Antibody variants against 4a-hydroxytetrahydrobiopterin dehydratase

The starting design is an antibody Fv set against an N-terminal strand, a helix and neighbouring loops of 4a-hydroxytetrahydrobiopterin dehydratase from Bacteroidota. Every structure here, like every gain, loss or tie, is computed rather than measured.

Target: MWKKEDQKLVREFTFNSFAAALAFIQEVGLLAEAHHHHPTIINTHSQVRLELTTHDADHTITGKDYALAEAIDSLEATDPASSRRQ

Starting design: VH: QVQLVQSGAEVKKPGSSVKVSCKASGYTFTDYILSWVRQAPGQGLEYLGYIIPEPGYTNYNEKFKGRVTITADKSTSTAYMELSSLRSEDTAVYYCARDDDPNNNLDGPLVWGQGTMVTVSS VL: DVVMTQSPLSLPVTLGQPASISCRSSQSLVDSKGIIDLNWFQQRPGQSPRRLIYKASNRDSGVPDRFSGSGSGTDFTLKISRVEAEDVGVYYCMQTQFLNPTFGQGTKLEIK

Predicted starting complex, target first:
């Protein structure tokens, strides 16, 4: 679930493997390009933290951040139960 | 000054759809999130979802996904909420409400419409 | 979803006496900078909701100073220092800290 944190929308995702985490990051990258809006992506092992903020609006949360969060949530790979199925 | 005026009461049959309008005035329509909230008779407030009017991004309460559609018309400064496959438990007052953050951030509904009663009965 | 739990659900109060309404969240509503996206609303009989408090403790413009909000983490309180007849209605807490906003069940304030 996305949470407001320090003027960012933040969500953490846990995967079964590093390879699954990288696959998810690539899908997020495709959405970011389509939206012309890019997250901070932090990957540690099988965990991915996404942070969404709008640099042009003095690093605050805007509608662009909410839109990208919704798109990311629509990815099947963002379901924690789904990410544990191999 | 800032005002949200909703369309009038509706009586609907089960299985039909309803579309409620919310006309905004007194502010820059595209700067603020609009939320939709409902209240069944004698019950509490229930959040339906919101829209970011430019370019029309939406988020819906999971309970209503697949039945609710929220849209906005920037040229008329009007938002719409459509609820399909109506059931008797959808009988409620439906409110639109504007957030107080001018950067389309979701802080909390500040300005509320007058409400629209939707009655679903056979 | 973050569950917001209010207590009491019904609150009869004698005119001029204080009232206190509790709201508990199932998850912390505080970020690392101390920001709390918790709102309190009043709904008088037959009216639309009116926001009283934003960010847990800030009164909106035009809200009487007898209303105050406090709390942090998961526990929040709305206080009315001296209840007046116009305060009759239902009070709701609401969180917007998480993407899916949620309301408490409401607390109905009545005059004894």
């Amino acid at each position: 679930m996305w949470k407001k944190e320090d003027q960012k929308l933040v969500r953490e995702f846990t995967f079964n493997s590093f390879a699954a985490a990288l696959a998810f990051i690539q899908e997020v990258g495709l959405l970011a390009e389509a939206h012309h809006h890019h997250p901070t992506i932090i990957n540690t092992h099988s965990q991915v933290r996404l942070e969404l903020t709008t640099h042009d609006a003095d690093h605050t949360i805007t509608g662009k951040d909410y839109a990208l969060a919704e798109a990311i949530d629509s990815l099947e790979a963002t379901d924690p139960a789904s990410s544990r199925r191999q | 000054q800032v005002q949200l005026v909703q369309s009038g009461a509706e009586v609907k049959k089960p299985g039909s759809s309803v579309k409620v309008s919310c006309k905004a005035s007194g502010y820059t329509f595209t700067d603020y999130i609009l939320s939709w909230v409902r209240q069944a008779p004698g019950q509490g407030l229930e959040y339906l979802g919101y829209i970011i009017p430019e370019p029309g991004y939406t988020n819906y309460n999971e309970k209503f996904k697949g039945r609710v559609t929220i849209t906005a018309d920037k040229s008329t400064s009007t938002a719409y909420m459509e609820l399909s496959s109506l059931r008797s438990e959808d009988t409620a007052v439906y409110y639109c409400a504007r957030d107080d953050d001018p950067n389309n951030n979701l802080d909390g509904p500040l300005v509320w419409g007058q409400g629209t009663m939707v009655t679903v009965s056979s | 979803d973050v569950v917001m739990t209010q207590s009491p659900l019904s609150l009869p109060v004698t005119l001029g006496q204080p009232a206190s309404i509790s709201c508990r969240s199932s998850q912390s509503l505080v970020d690392s900078k101390g920001i709390i996206d918790l709102n309190w609303f009043q709904q008088r009989p037959g009216q639309s909701p009116r926001r009283l408090i934003y960010k847990a403790s800030n009164r909106d413009s035009g809200v009487p100073d007898r209303f105050s909000g406090s709390g942090s983490g998961t526990d929040f309180t709305l206080k009315i220092s001296r209840v007046e007849a116009e305060d009759v209605g239902v009070y709701y807490c609401m969180q917007t800290q998480f993407l899916n906003p949620t309301f408490g069940q409401g607390t109905k304030l009545e005059i004894k």

Numbering is sequential along each chain, with no antibody scheme applied. Heavy-chain CDR-H2 lies on the target helix at G63, Y66, A67 and E70, while CDR-H3 reaches target I61, Y66 and K4. Light-chain CDR-L1 and CDR-L3 follow the target from M1 to D6. Heavy-chain D107 and light-chain D37 both form salt bridges with target K4.

1. Light-chain D31 rests on the like-charged target E5 and hydrogen-bonds to the backbone of target D6. What does D31N do? Prediction: it scores below the start, which remains the running best. The amide removes a possible repulsion, but no reliable pose emerges to explain the drop.

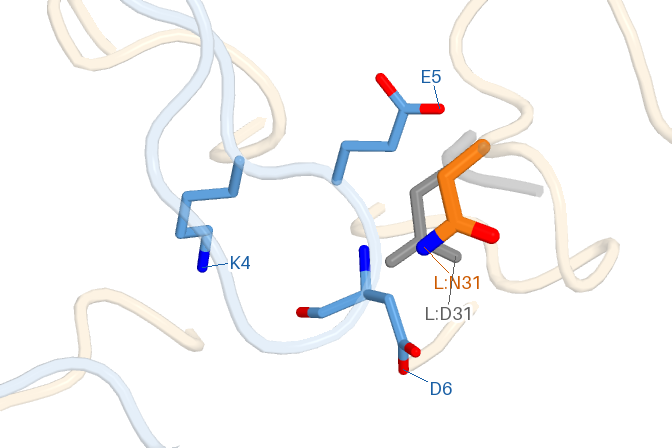
Light-chain D31N is shown with the old side chain gray, the new one orange, and target K4, E5 and D6 blue. The close-ups each come from a single predicted structure, whose polar contacts are dashed; the text follows the consensus of the predictions, so the two can differ.

2. Heavy-chain N103 grazes target I61, T62 and G63. Light-chain L99 packs against target W2 and Y66 and pairs backbones with W2. How does heavy-chain N103V/light-chain L99G fare? Prediction: it ranks lower and is dropped. Its placement is uncertain. Glycine may leave the aromatic rings uncovered, but either mutation could be responsible.

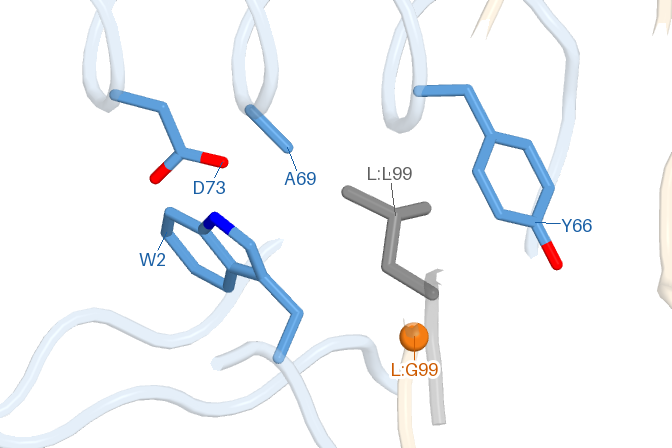
Light-chain L99G appears with target W2, Y66, A69 and D73.

3. Neither heavy-chain P55 in CDR-H2 nor light-chain N100 in CDR-L3 touches the target consistently. What follows from P55Y/N100R? Prediction: the pair scores above the start and becomes the running best. The tyrosine lies against target G63, K64 and A67, while the arginine brushes target M1. Heavy-chain Y57 and N103 gain hydrogen bonds to target H35 and G63, respectively. Broader helix coverage plausibly helps, though neither mutation is tested alone.

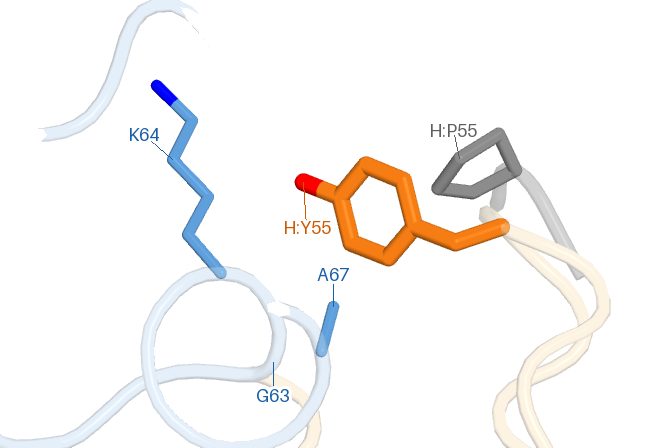
Heavy-chain P55Y is drawn with target G63, K64 and A67.

4. Heavy-chain N105 in CDR-H3 sits against target I61 and Y66, hydrogen-bonding to the latter. What happens with N105W? Prediction: modelled binding is reduced, so asparagine stays. Tryptophan meets target K4 and I61, but the Y66 bond and the salt bridge from heavy-chain D107 disappear. The bulky ring probably disturbs this polar network.

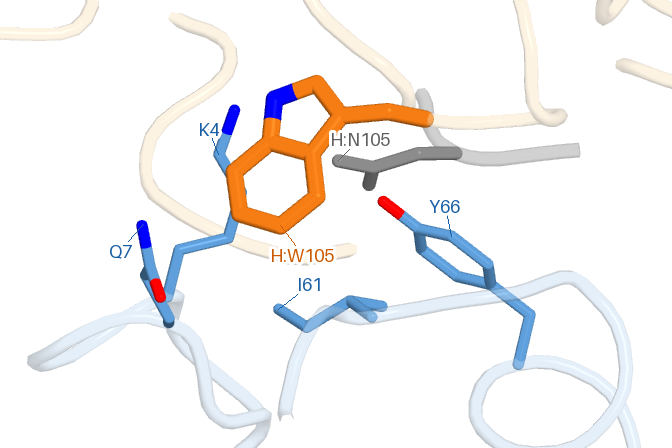
Target K4, Q7, I61 and Y66 accompany heavy-chain N105W.

5. Heavy-chain Y50 skims target Y66, and light-chain L99 now contacts target W2, L9 and Y66. Where does Y50L/L99F rank? Prediction: far below the running best, and it is discarded. Without a dependable pose, losing one ring cannot be separated from adding another.

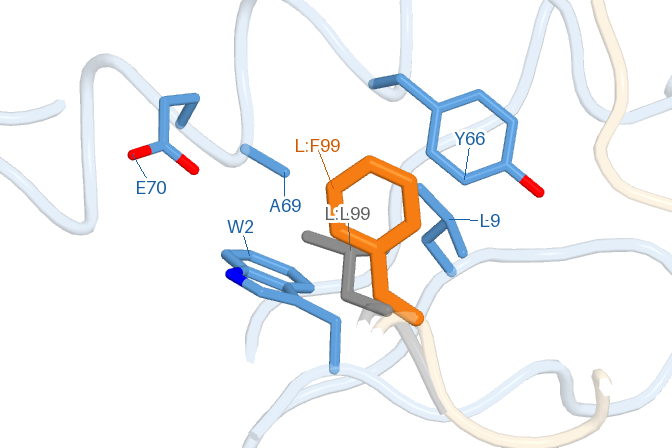
Light-chain L99F is shown with target W2, L9, Y66, A69 and E70.

6. Heavy-chain N104 in CDR-H3 rests on target G63, and their backbones share a hydrogen bond. What is the effect of N104S? Prediction: the variant is expected to bind more weakly and is set aside. Serine loses that bond and only grazes target I61 and Y66, suggesting that the side chain helps position the loop.

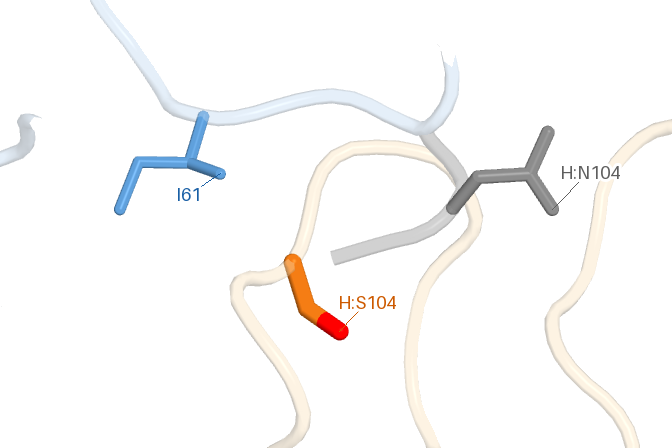
Heavy-chain N104S appears with target I61, the old binder laid onto the new pose.

7. How does heavy-chain N104Q compare at the same contact with target G63? Prediction: modelled binding is essentially unchanged, and asparagine is retained. Glutamine still touches G63 and hydrogen-bonds to its backbone, although heavy-chain N59 loses its bond to target E70. Preserving the G63 link may be why the longer amide is tolerated.

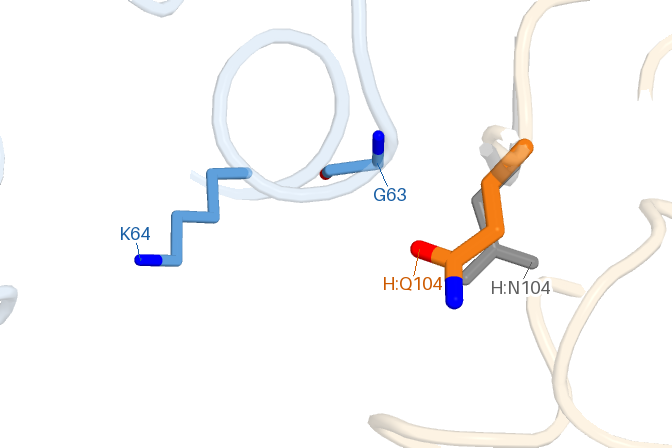
Heavy-chain N104Q is drawn with target G63 and K64.

8. Heavy-chain Y57 hydrogen-bonds to target H35 and covers A67 and E70, while heavy-chain T58 brushes E70. Heavy-chain N103 contacts target T62 and the G63 backbone. What comes of Y57T/T58A/N103D? Prediction: it ranks higher and becomes the running best. The new threonine keeps the A67 and E70 packing without reaching H35, and alanine and aspartate make their predecessors' contacts. These contacts do not explain the gain, and no single mutation can be credited.

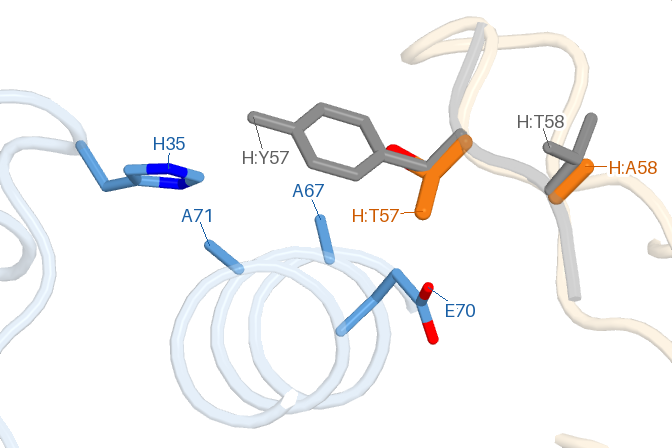
Heavy-chain Y57T/T58A is shown with target H35, A67, E70 and A71.

9. Heavy-chain D103 meets target T62 and G63. Heavy-chain L106 leans on target Y66 and bonds through its backbone to target K4 and Y66. What does D103L/L106I do? Prediction: it roughly ties with the running best and is not adopted. Both positions keep their contacts, perhaps because their hydrogen bonds use the backbone.

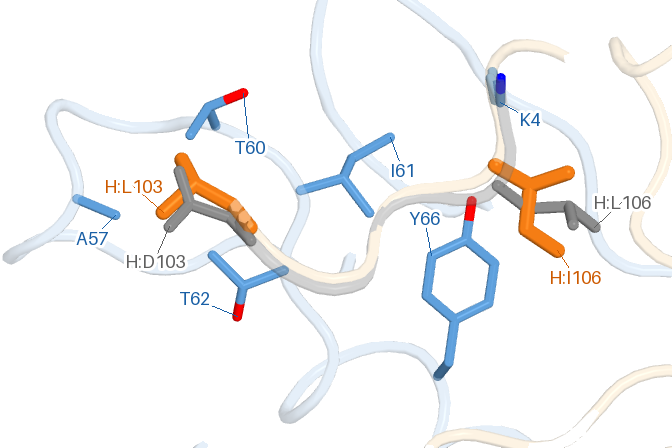
Heavy-chain D103L/L106I appears with target residues including K4, I61, T62 and Y66.

10. Heavy-chain Y50 in CDR-H2 makes only glancing contact with target Y66. How does Y50W fare? Prediction: it is expected to bind more tightly and is carried forward. Tryptophan packs against Y66, its larger ring probably spanning a gap that tyrosine leaves.

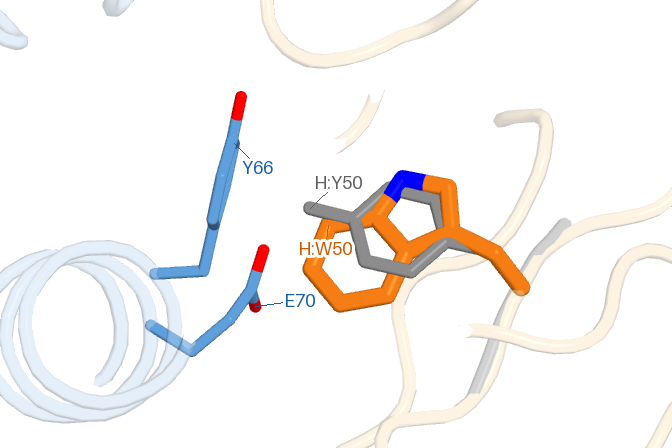
Target Y66 and E70 are drawn with heavy-chain Y50W.

11. Heavy-chain N104 bonds to target G63, light-chain S32 bonds to target E5, and light-chain L99 contacts target M1, W2 and Y66. What follows from N104S/S32N/L99F? Prediction: it scores below the running best, which stands. Phenylalanine additionally reaches target A69 and E70, but the other two positions lose their hydrogen bonds. Those losses may outweigh the added packing, consistent with step 6.

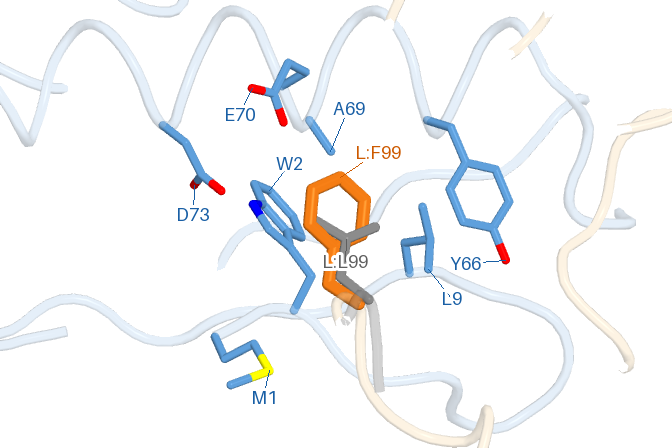
Light-chain L99F is shown with target residues including M1, W2, Y66, A69 and E70.

12. Heavy-chain N104 bonds to target G63, heavy-chain N105 bonds to target I61 and Y66, and light-chain K33 rests on target D6. Where does N104Y/N105P/K33N land? Prediction: modelled binding is greatly reduced, and none is kept. The tyrosine and proline backbones bond to target Y66 and K4, respectively, and the new asparagine to D6. However, the original bonds from both heavy-chain positions vanish and CDR-H2 loses helix contacts, suggesting a poorer seating.

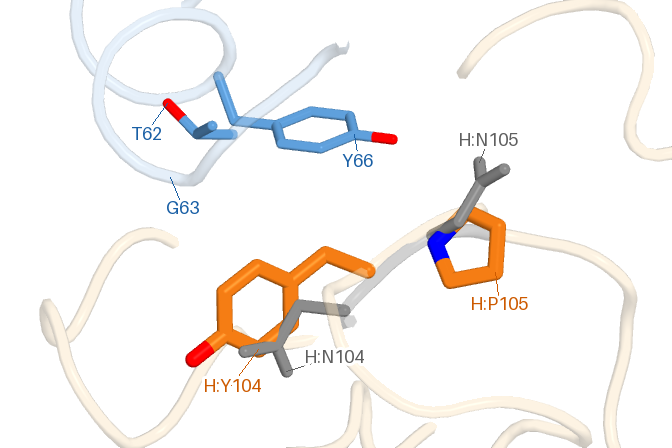
Heavy-chain N104Y/N105P appears with target T62, G63 and Y66, the old binder laid onto the new pose.

13. Heavy-chain N104 and L106 engage target G63, K4 and Y66, while light-chain K33 touches target D6. What happens with N104Y/L106Y/K33E? Prediction: it ranks far lower and is discarded. Heavy-chain positions 103 and 104 lose their G63 backbone bonds, position 106 loses Y66, and glutamate places negative charge beside D6. Loop displacement and repulsion may both contribute.

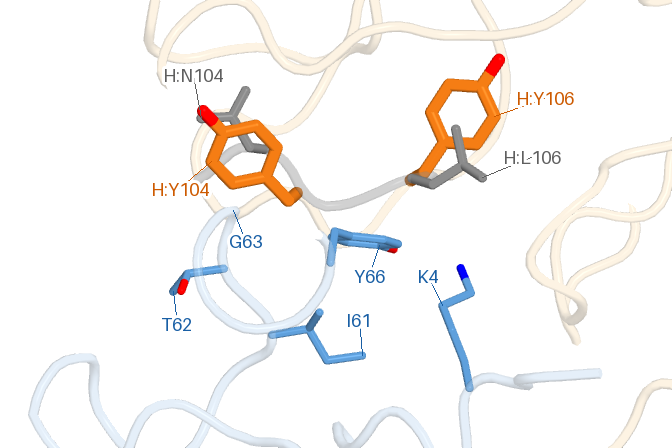
Heavy-chain N104Y/L106Y is drawn with target K4, I61, T62, G63 and Y66, the old binder overlaid on the new pose.

14. Light-chain T96 in CDR-L3 hydrogen-bonds through its backbone to target K4. What does T96L change? Prediction: it ranks about level, and threonine stays. The bond survives, probably because it needs no particular side chain, though heavy-chain D107 loses its salt bridge.

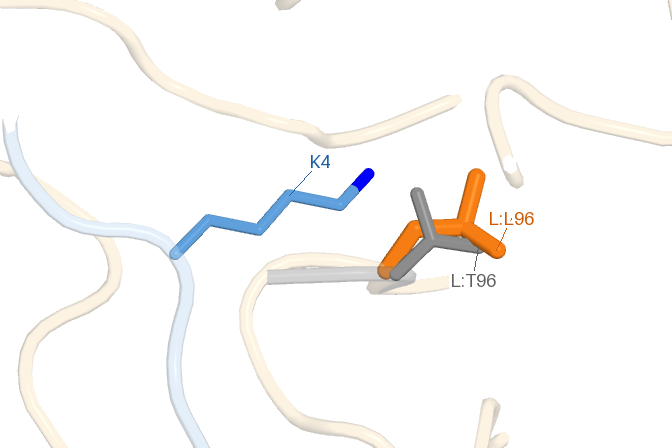
Light-chain T96L is shown with target K4.

15. Heavy-chain W50 packs against target Y66, heavy-chain Y55 against target G63, K64 and A67, and heavy-chain D103 against target T62. How does W50Y/Y55P/D103G compare? Prediction: it is expected to bind more weakly, so the running best holds. Tyrosine only skims Y66, proline reaches just A67, and glycine keeps only the backbone bond to G63. Lost packing is the likely cause, in line with steps 3 and 10.

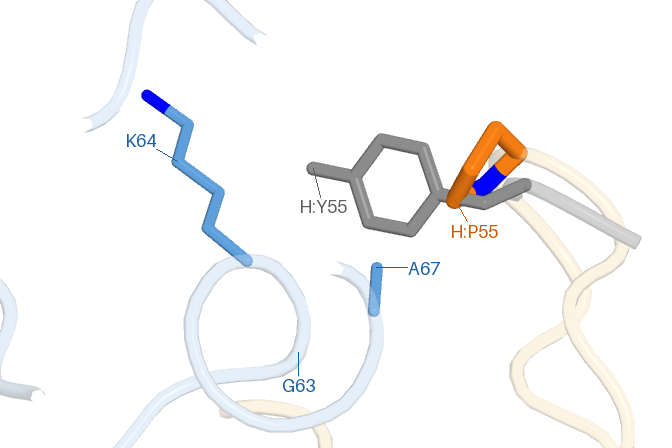
Heavy-chain Y55P appears with target G63, K64 and A67.

The overall best is the design from step 10, carrying heavy-chain Y50W/P55Y/Y57T/T58A/N103D and light-chain N100R. It ranks far above the start, with a moderately confident predicted interface.

Final design: VH: QVQLVQSGAEVKKPGSSVKVSCKASGYTFTDYILSWVRQAPGQGLEYLGWIIPEYGTANYNEKFKGRVTITADKSTSTAYMELSSLRSEDTAVYYCARDDDPDNNLDGPLVWGQGTMVTVSS VL: DVVMTQSPLSLPVTLGQPASISCRSSQSLVDSKGIIDLNWFQQRPGQSPRRLIYKASNRDSGVPDRFSGSGSGTDFTLKISRVEAEDVGVYYCMQTQFLRPTFGQGTKLEIK

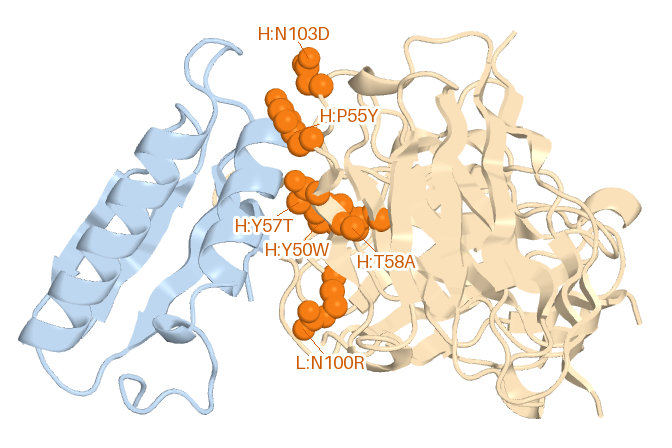
The whole final complex has the target in pale blue, the binder in pale orange, and side chains that differ from the start as orange spheres.

The predictions favor aromatic cover for the target helix: tryptophan at heavy-chain 50 against target Y66 and, less certainly, tyrosine at heavy-chain 55. In CDR-H3 they favor amides that hydrogen-bond to target G63, I61 and Y66, with asparagine or glutamine at 104 and asparagine at 105. Leucine or isoleucine suits heavy-chain 106, and position 103 appears more permissive.

Along the target's N-terminal stretch, the higher-ranked designs keep light-chain D31 and S32 beside target E5 and D6, acidic partners for target K4, and light-chain L99 against target W2 and Y66. The predictions argue against asparagine at light-chain 31, serine at heavy-chain 104 and tryptophan at heavy-chain 105. On the weaker evidence of combined mutations, they also disfavor tyrosine at heavy-chain 104 or 106, proline at heavy-chain 105, glutamate at light-chain 33, and glycine or phenylalanine at light-chain 99.